The target was a VRR-NUC domain-containing protein from Hyphomicrobiales.

Target sequence: METRIVNDIPEWRYQAAVIARLHALEDDGYPLTCAGDMNRAKRSRRERMEAKVTGLTAGEPDVRVYVTGGVLLSIEVKTPTGSRSKNQKDRHKKLTDLGFIVITAKAATPEELADEVERIVRSYL

Starting binder sequence: SIEEYLRRARELVEARDVEGLRRLLREFARKRNEAYDRGDDELGMSFGNSPAGIQFRVLVQRYLASQ

Structure prediction before any mutation:
């Protein structure tokens, strides 16, 4: 007997939901802005070399939220089955050793993750 | 516990102990990293996502910024 596992929603869908929620908050006038990057984008050998020499950094949190009062929230989004890689663990430790706020956020669905991130971000407003 | 960090932070704010708060913030970051290092990812995440962990960081960040 074969048990079918529920569909794996790709991580970019989780990140997209988070970014959309943050954009909606910004558009509503909350004093924040954000940026995400595409660390997991497929890249040719040339594109990988160019990304590396221009500063793409293994383990860097994918989402940055700039909040009023000079607060930076670095957010790593994870699918429900995702875990941090060694590069992510090493990078997050460096950031926290420097005093930056690094949050790993995980939820069952993209919309639940957006809800969780919104809850966290609103606490800094 | 993370709730204990929040209680300690409140006491230090009441006492206006800026250096004590800076030390506590470093300890908080260290304990987070230790939880992850031993594989306790749920505890490690809670430093950033739990109500107590968020309240701790908000309290400490706001107080230190006001100094």
């Amino acid at each position: 007997m074969e048990t079918r596992i529920v569909n794996d929603i790709p991580e970019w869908r989780y990140q997209a939901a988070v970014i959309a929620r943050l954009h909606a908050l910004e558009d509503d006038g909350y004093p924040l802005t954000c940026a995400g990057d595409m660390n997991r984008a497929k890249r040719s050998r040339r594109e990988r070399m160019e990304a590396k020499v221009t500063g793409l950094t293994a383990g860097e949190p994918d989402v940055r939220v700039y909040v009023t009062g000079g607060v930076l929230l670095s957010i790593e989004v994870k699918t429900p089955t995702g875990s941090r890689s060694k590069n992510q663990k090493d990078r997050h430790k460096k950031l926290t050793d420097l005093g930056f706020i690094v949050i790993t956020a995980k939820a069952a669905t993209p919309e639940e993750l957006a809800d969780e991130v919104e809850r966290i971000v609103r606490s800094y407003l | 516990s993370i709730e204990e960090y929040l209680r300690r932070a409140r006491e230090l704010v009441e006492a206006r102990d800026v250096e004590g708060l800076r030390r506590l913030l470093r300890e908080f970051a260290r304990k987070r990293n230790e939880a992850y290092d031993r594989g306790d990812d749920e505890l490690g995440m809670s430093f950033g996502n739990s109500p107590a962990g968020i309240q701790f960081r908000v309290l400490v960040q706001r107080y230190l910024a006001s100094q």

All structures were computed rather than measured, so every effect on binding is a prediction.

## Trial 1: position 48

Mutating G to V at position 48, in binder helix 3, reduced predicted binding. Neither the starting design nor the variant could be placed reliably on the target, so contacts offered no explanation. The starting sequence remained the working design.

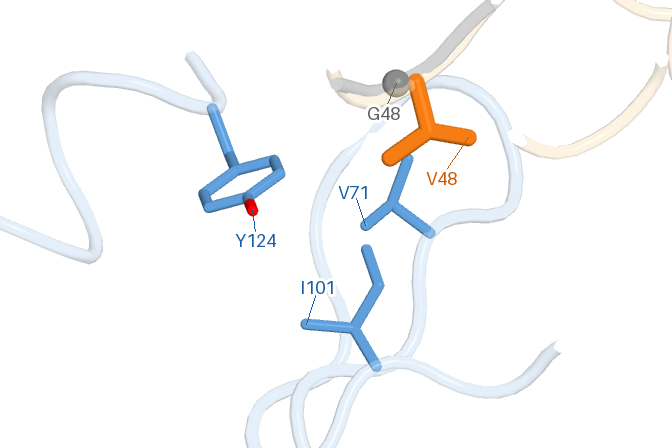
G to V at position 48, with the old binder laid onto the new pose, showing the old residue in gray, the new in orange and target V71, I101 and Y124 in blue. Throughout, dashed lines are the polar contacts of just the one model drawn; the description keeps to bonds found in a majority of the models.

## Trial 2: position 37

With D to F at position 37, in helix 2, predicted binding was reduced. The mutation exchanged a carboxylate for an aromatic ring, but the binding mode was uncertain with either residue, and the loss could not be traced to a contact. D37 was retained.

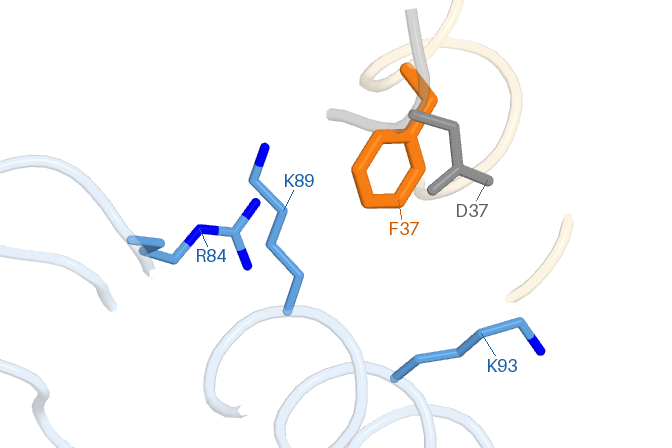
D to F at position 37, with target R84, K89 and K93.

## Trial 3: position 57

The mutation R to Y at position 57, in helix 4, greatly improved predicted binding. The previously uncertain complex took on a defined arrangement, with binder Y57 resting against target I101 and Y124. An aromatic ring probably suited these largely nonpolar side chains better than a flexible, charged arginine. This variant became the working design.

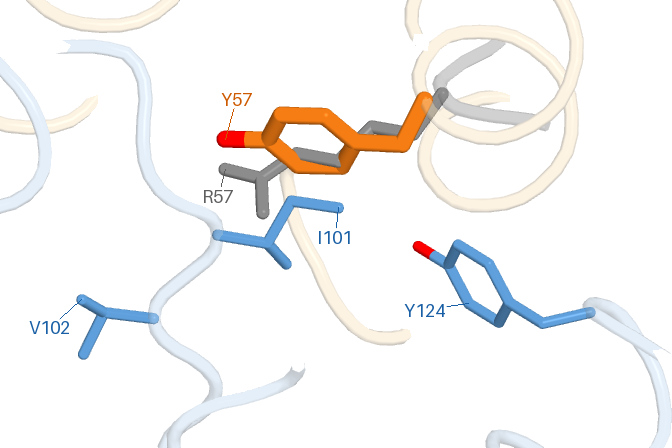
R to Y at position 57, with target I101, V102 and Y124.

## Trial 4: position 48

Changing G to T at position 48 improved predicted binding. Glycine had only grazed target I103 and I120, whereas threonine packed against I103, on a target strand. Binder R32 also gained a hydrogen bond to the backbone of target V102. A small side chain may have filled space that glycine left open. The similarly sized valine had not helped, but it lacks a hydroxyl and was tested without Y57. T48 joined Y57 in the working design.

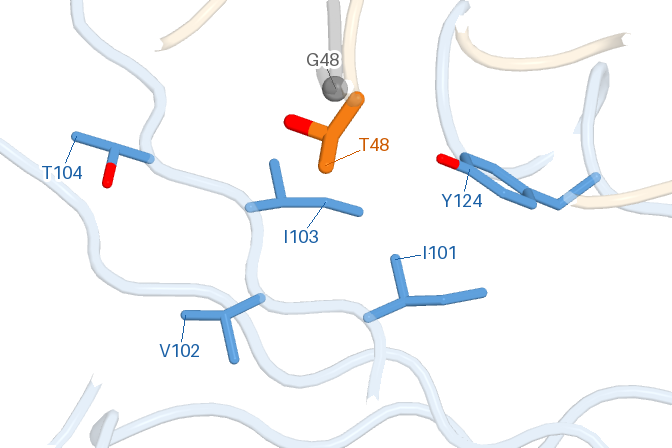
G to T at position 48, with target I101, V102, I103, T104 and Y124.

## Trial 5: position 36

After mutation of Y to D at position 36, in helix 2, predicted binding was essentially unchanged. Tyrosine had lain against R84, in a target loop, and aspartate formed a salt bridge with that residue instead. The charge pair brought no evident advantage over aromatic packing, and Y36 stayed.

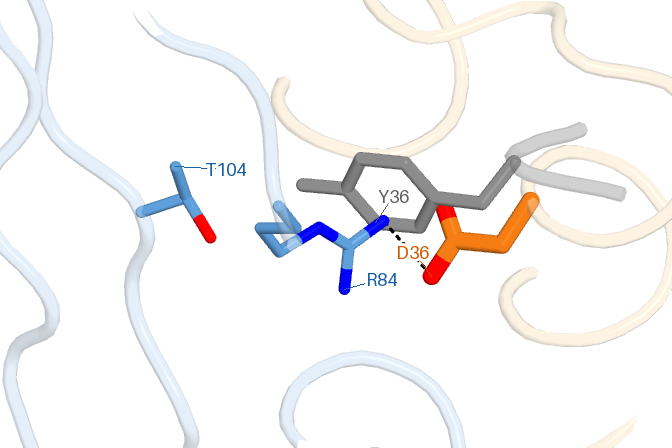
Y to D at position 36, with target R84 and T104.

## Trial 6: position 48

T to M at position 48 sharply reduced predicted binding. Methionine contacted target I103, as threonine had. Elsewhere, binder M45 gained packing against target K106, and binder R32 was no longer close to the like charge of target R84. These apparently benign changes did not explain the loss, although the longer side chain may have been hard to accommodate. T48 was kept.

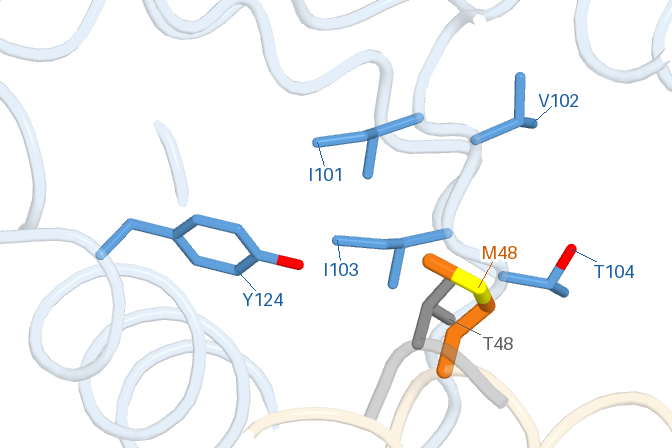
T to M at position 48, with target I101, V102, I103, T104 and Y124.

## Trial 7: position 49

Mutating N to E at position 49, in helix 3, greatly reduced predicted binding. Binder N49 had hydrogen-bonded to the backbone of target T104, used its own backbone to bond with target R119, and packed against target I120. With glutamate, the binder had no reliable placement. A longer, charged side chain unable to donate a hydrogen bond was probably a poor substitute for the amide. The mutation was dropped.

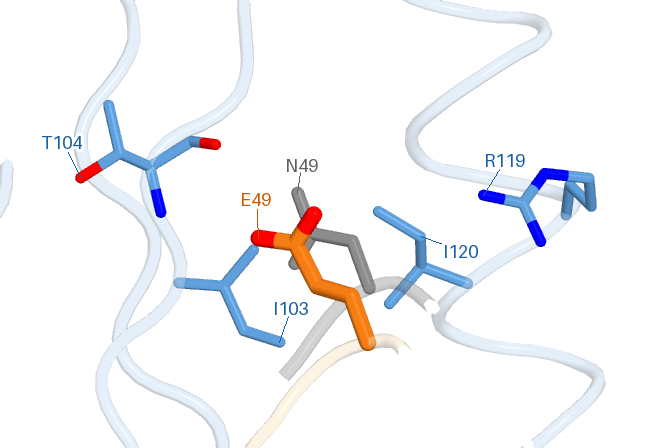
N to E at position 49, with target I103, T104, R119 and I120.

## Trial 8: position 62

R to V at position 62, in helix 4, left predicted binding about the same. The hydrogen bond from arginine to the backbone of target L125 disappeared, and valine found no consistent partner. Binder I54 also lost its packing against target I120. Both interactions therefore appeared dispensable in this setting, but with no gain the working design kept R62.

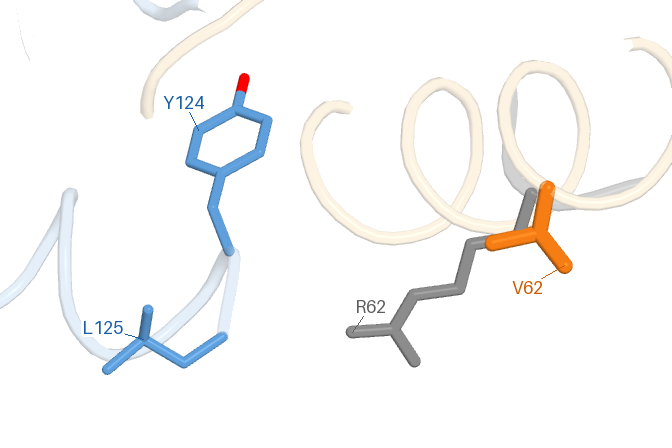
R to V at position 62, with target Y124 and L125.

## Trial 9: position 48

With T to Y at position 48, predicted binding was strongly reduced. Threonine had sat against target I103, whereas the tyrosine variant could not be positioned with confidence. Together with the methionine result, this suggested limited room beside the target strand. T48 remained in place.

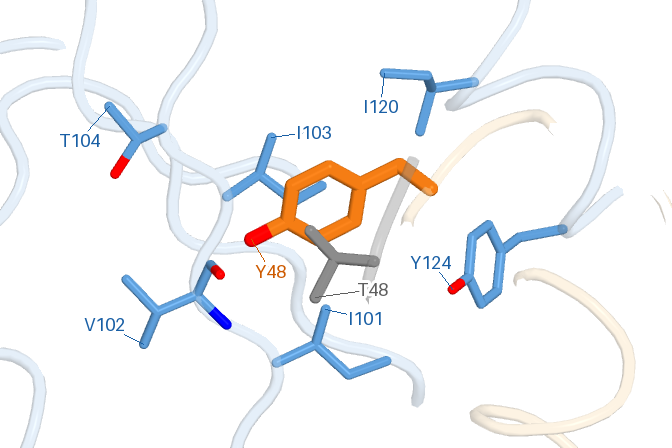
T to Y at position 48, with target I101, V102, I103, T104, I120 and Y124.

## Trial 10: position 49

The mutation N to Q at position 49 reduced predicted binding. Glutamine preserved the hydrogen bond to the target T104 backbone and packed against target I103 and I120, but the bond to target R119 was lost.

Other contacts shifted as well. Binder T48 moved from target I103 to I101 and bonded to the V102 backbone, while binder R32 lost its bond to that backbone. Binder N33 gained packing against target T96, and binder M45 lost its packing against target T104. The extra methylene apparently let the amide keep its partner only at the cost of rearranging the interface. N49 was retained.

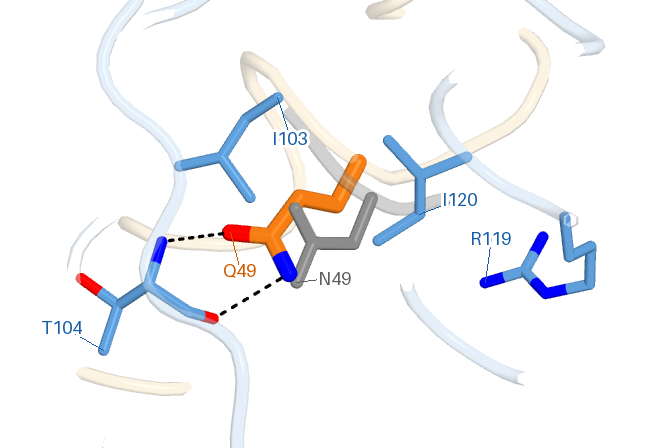
N to Q at position 49, with target I103, T104, R119 and I120.

## Trial 11: position 48

Changing T to H at position 48 reduced predicted binding. Histidine maintained contact with target I103 and also reached T104, while binder M45 lost its packing there. The ring may have competed with M45 for space, consistent with the losses seen for other large residues at position 48. The working design kept threonine.

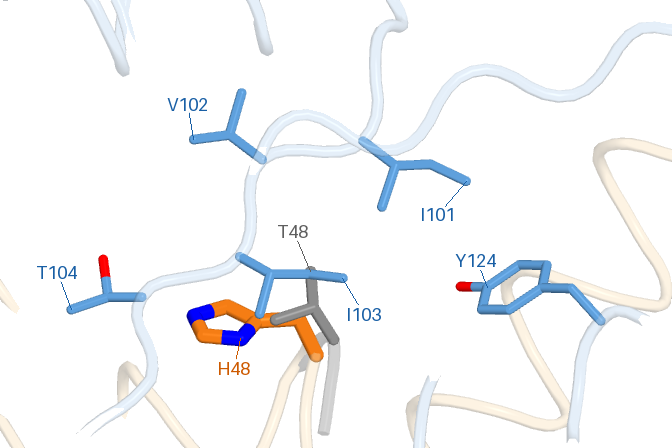
T to H at position 48, with target I101, V102, I103, T104 and Y124.

## Trial 12: position 32

On mutation of R to M at position 32, in helix 2, predicted binding improved. Arginine had packed against T96, in a target helix, and hydrogen-bonded to the target V102 backbone, but it also lay near the positively charged target R84. Methionine kept only the T96 packing. Relief of charge repulsion plausibly outweighed the lost hydrogen bond. M32 was carried forward with T48 and Y57.

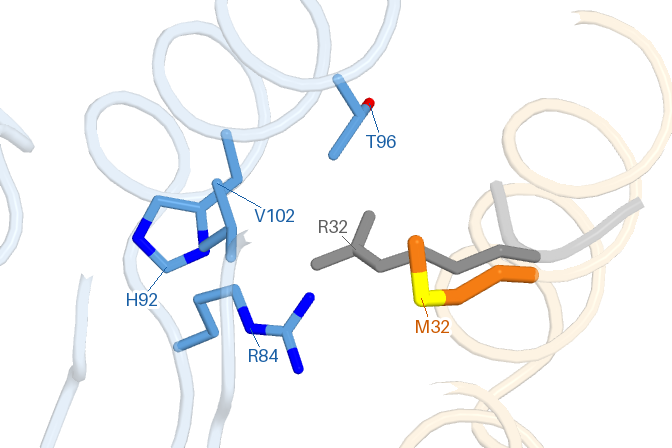
R to M at position 32, with target R84, H92, T96 and V102.

## Trial 13: position 36

Y to E at position 36 greatly reduced predicted binding. Glutamate packed against target R84, as tyrosine had, and added a salt bridge to it, so the contacts did not account for the result. Aspartate had been tolerated here, but it is shorter and was tested while the binder still carried R32. Y36 was retained.

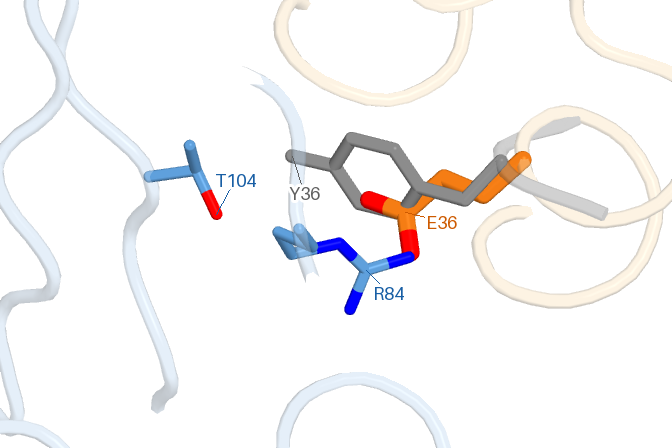
Y to E at position 36, with target R84 and T104.

## Trial 14: position 41

With D to E at position 41, in helix 3, predicted binding was effectively unchanged. Aspartate had made no persistent contact with the target, whereas the longer glutamate formed a salt bridge with K106, in a target loop. Binder Y57 meanwhile lost its packing against target Y124. The changes may have offset each other, or each may have mattered little. The mutation was not adopted.

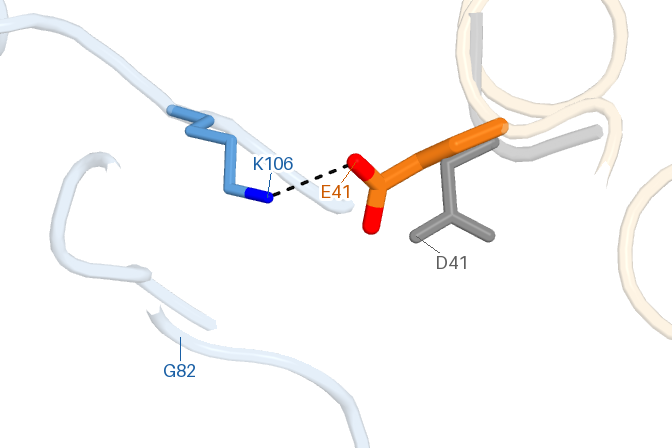
D to E at position 41, with target G82 and K106.

## Trial 15: position 45

Mutating M to D at position 45, in helix 3, reduced predicted binding. Methionine had rested against target T104, which aspartate scarcely reached. Binder Y57 lost its packing against target Y124, while binder R62 gained a hydrogen bond to the backbone of target T68. A short, charged residue probably could not cover the strand as the long, nonpolar one had. M45 stayed.

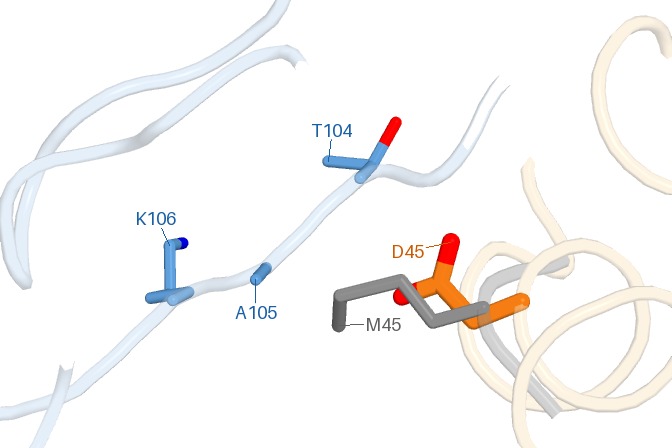
M to D at position 45, with target T104, A105 and K106.

## Trial 16: position 49

N to D at position 49 caused a large reduction in predicted binding. Aspartate still packed against target I120, but it lost the hydrogen bonds to target T104 and R119 and put a negative charge near target E116. Binder L25 gained contact with target G99, and binder Y57 lost its packing against target Y124. Because aspartate and asparagine are close in size, charge and the missing amide donor were the likely causes. N49 was kept.

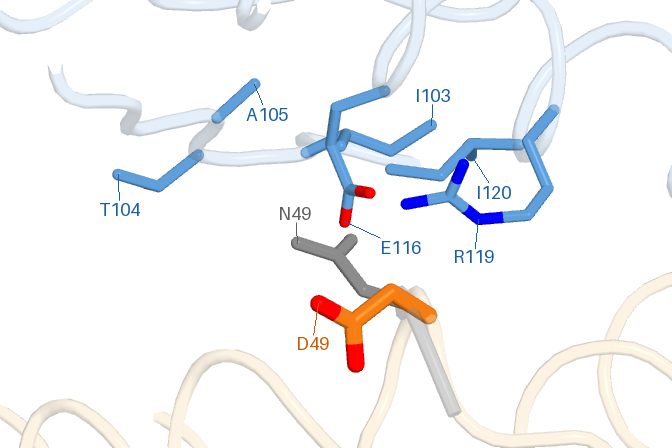
N to D at position 49, with target I103, T104, A105, E116, R119 and I120.

## Final design and target preferences

The best design combined R to Y at position 57, G to T at position 48 and R to M at position 32. Its predicted binding was greatly improved over the start, and its interface was modeled with confidence.

Final binder sequence: SIEEYLRRARELVEARDVEGLRRLLREFARKMNEAYDRGDDELGMSFTNSPAGIQFYVLVQRYLASQ

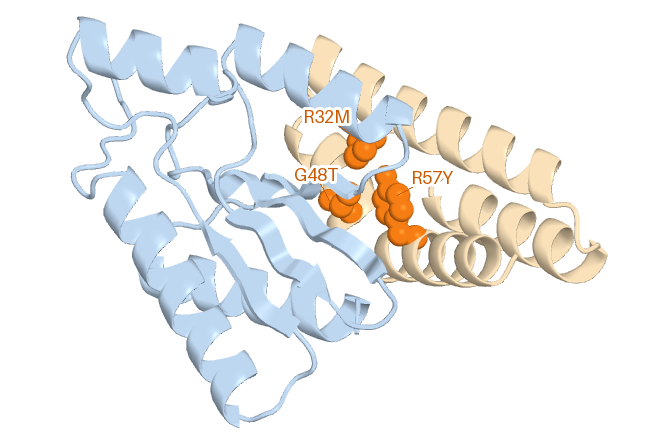
The final complex, with the target in pale blue, the binder in pale orange and side chains that differ from the start as orange spheres.

The predictions favored a binder that covered the hydrophobic surface formed by target I101, I103, I120 and Y124. In helix 4, this meant aromatic tyrosine rather than arginine at position 57, with nonpolar I54 and V58 also against target Y124. In helix 3, they favored a compact threonine at 48, a long nonpolar residue at 45 and the short, neutral amide of asparagine at 49, bonded to the target T104 backbone.

In helix 2, the preference was for uncharged methionine at 32 against target T96, with tyrosine at 36 against target R84. Binder N33 hydrogen-bonded to target T96, and binder D37 formed a salt bridge with target K93, although neither position was varied in a confidently modeled complex.

The predictions argued against large residues at binder position 48, acidic or longer ones at 49, aspartate at 45, glutamate at 36 and a positive charge at 32. Positions 41 and 62 tolerated the mutations tried, and no variant that added a salt bridge to target R84 or K106 improved predicted binding.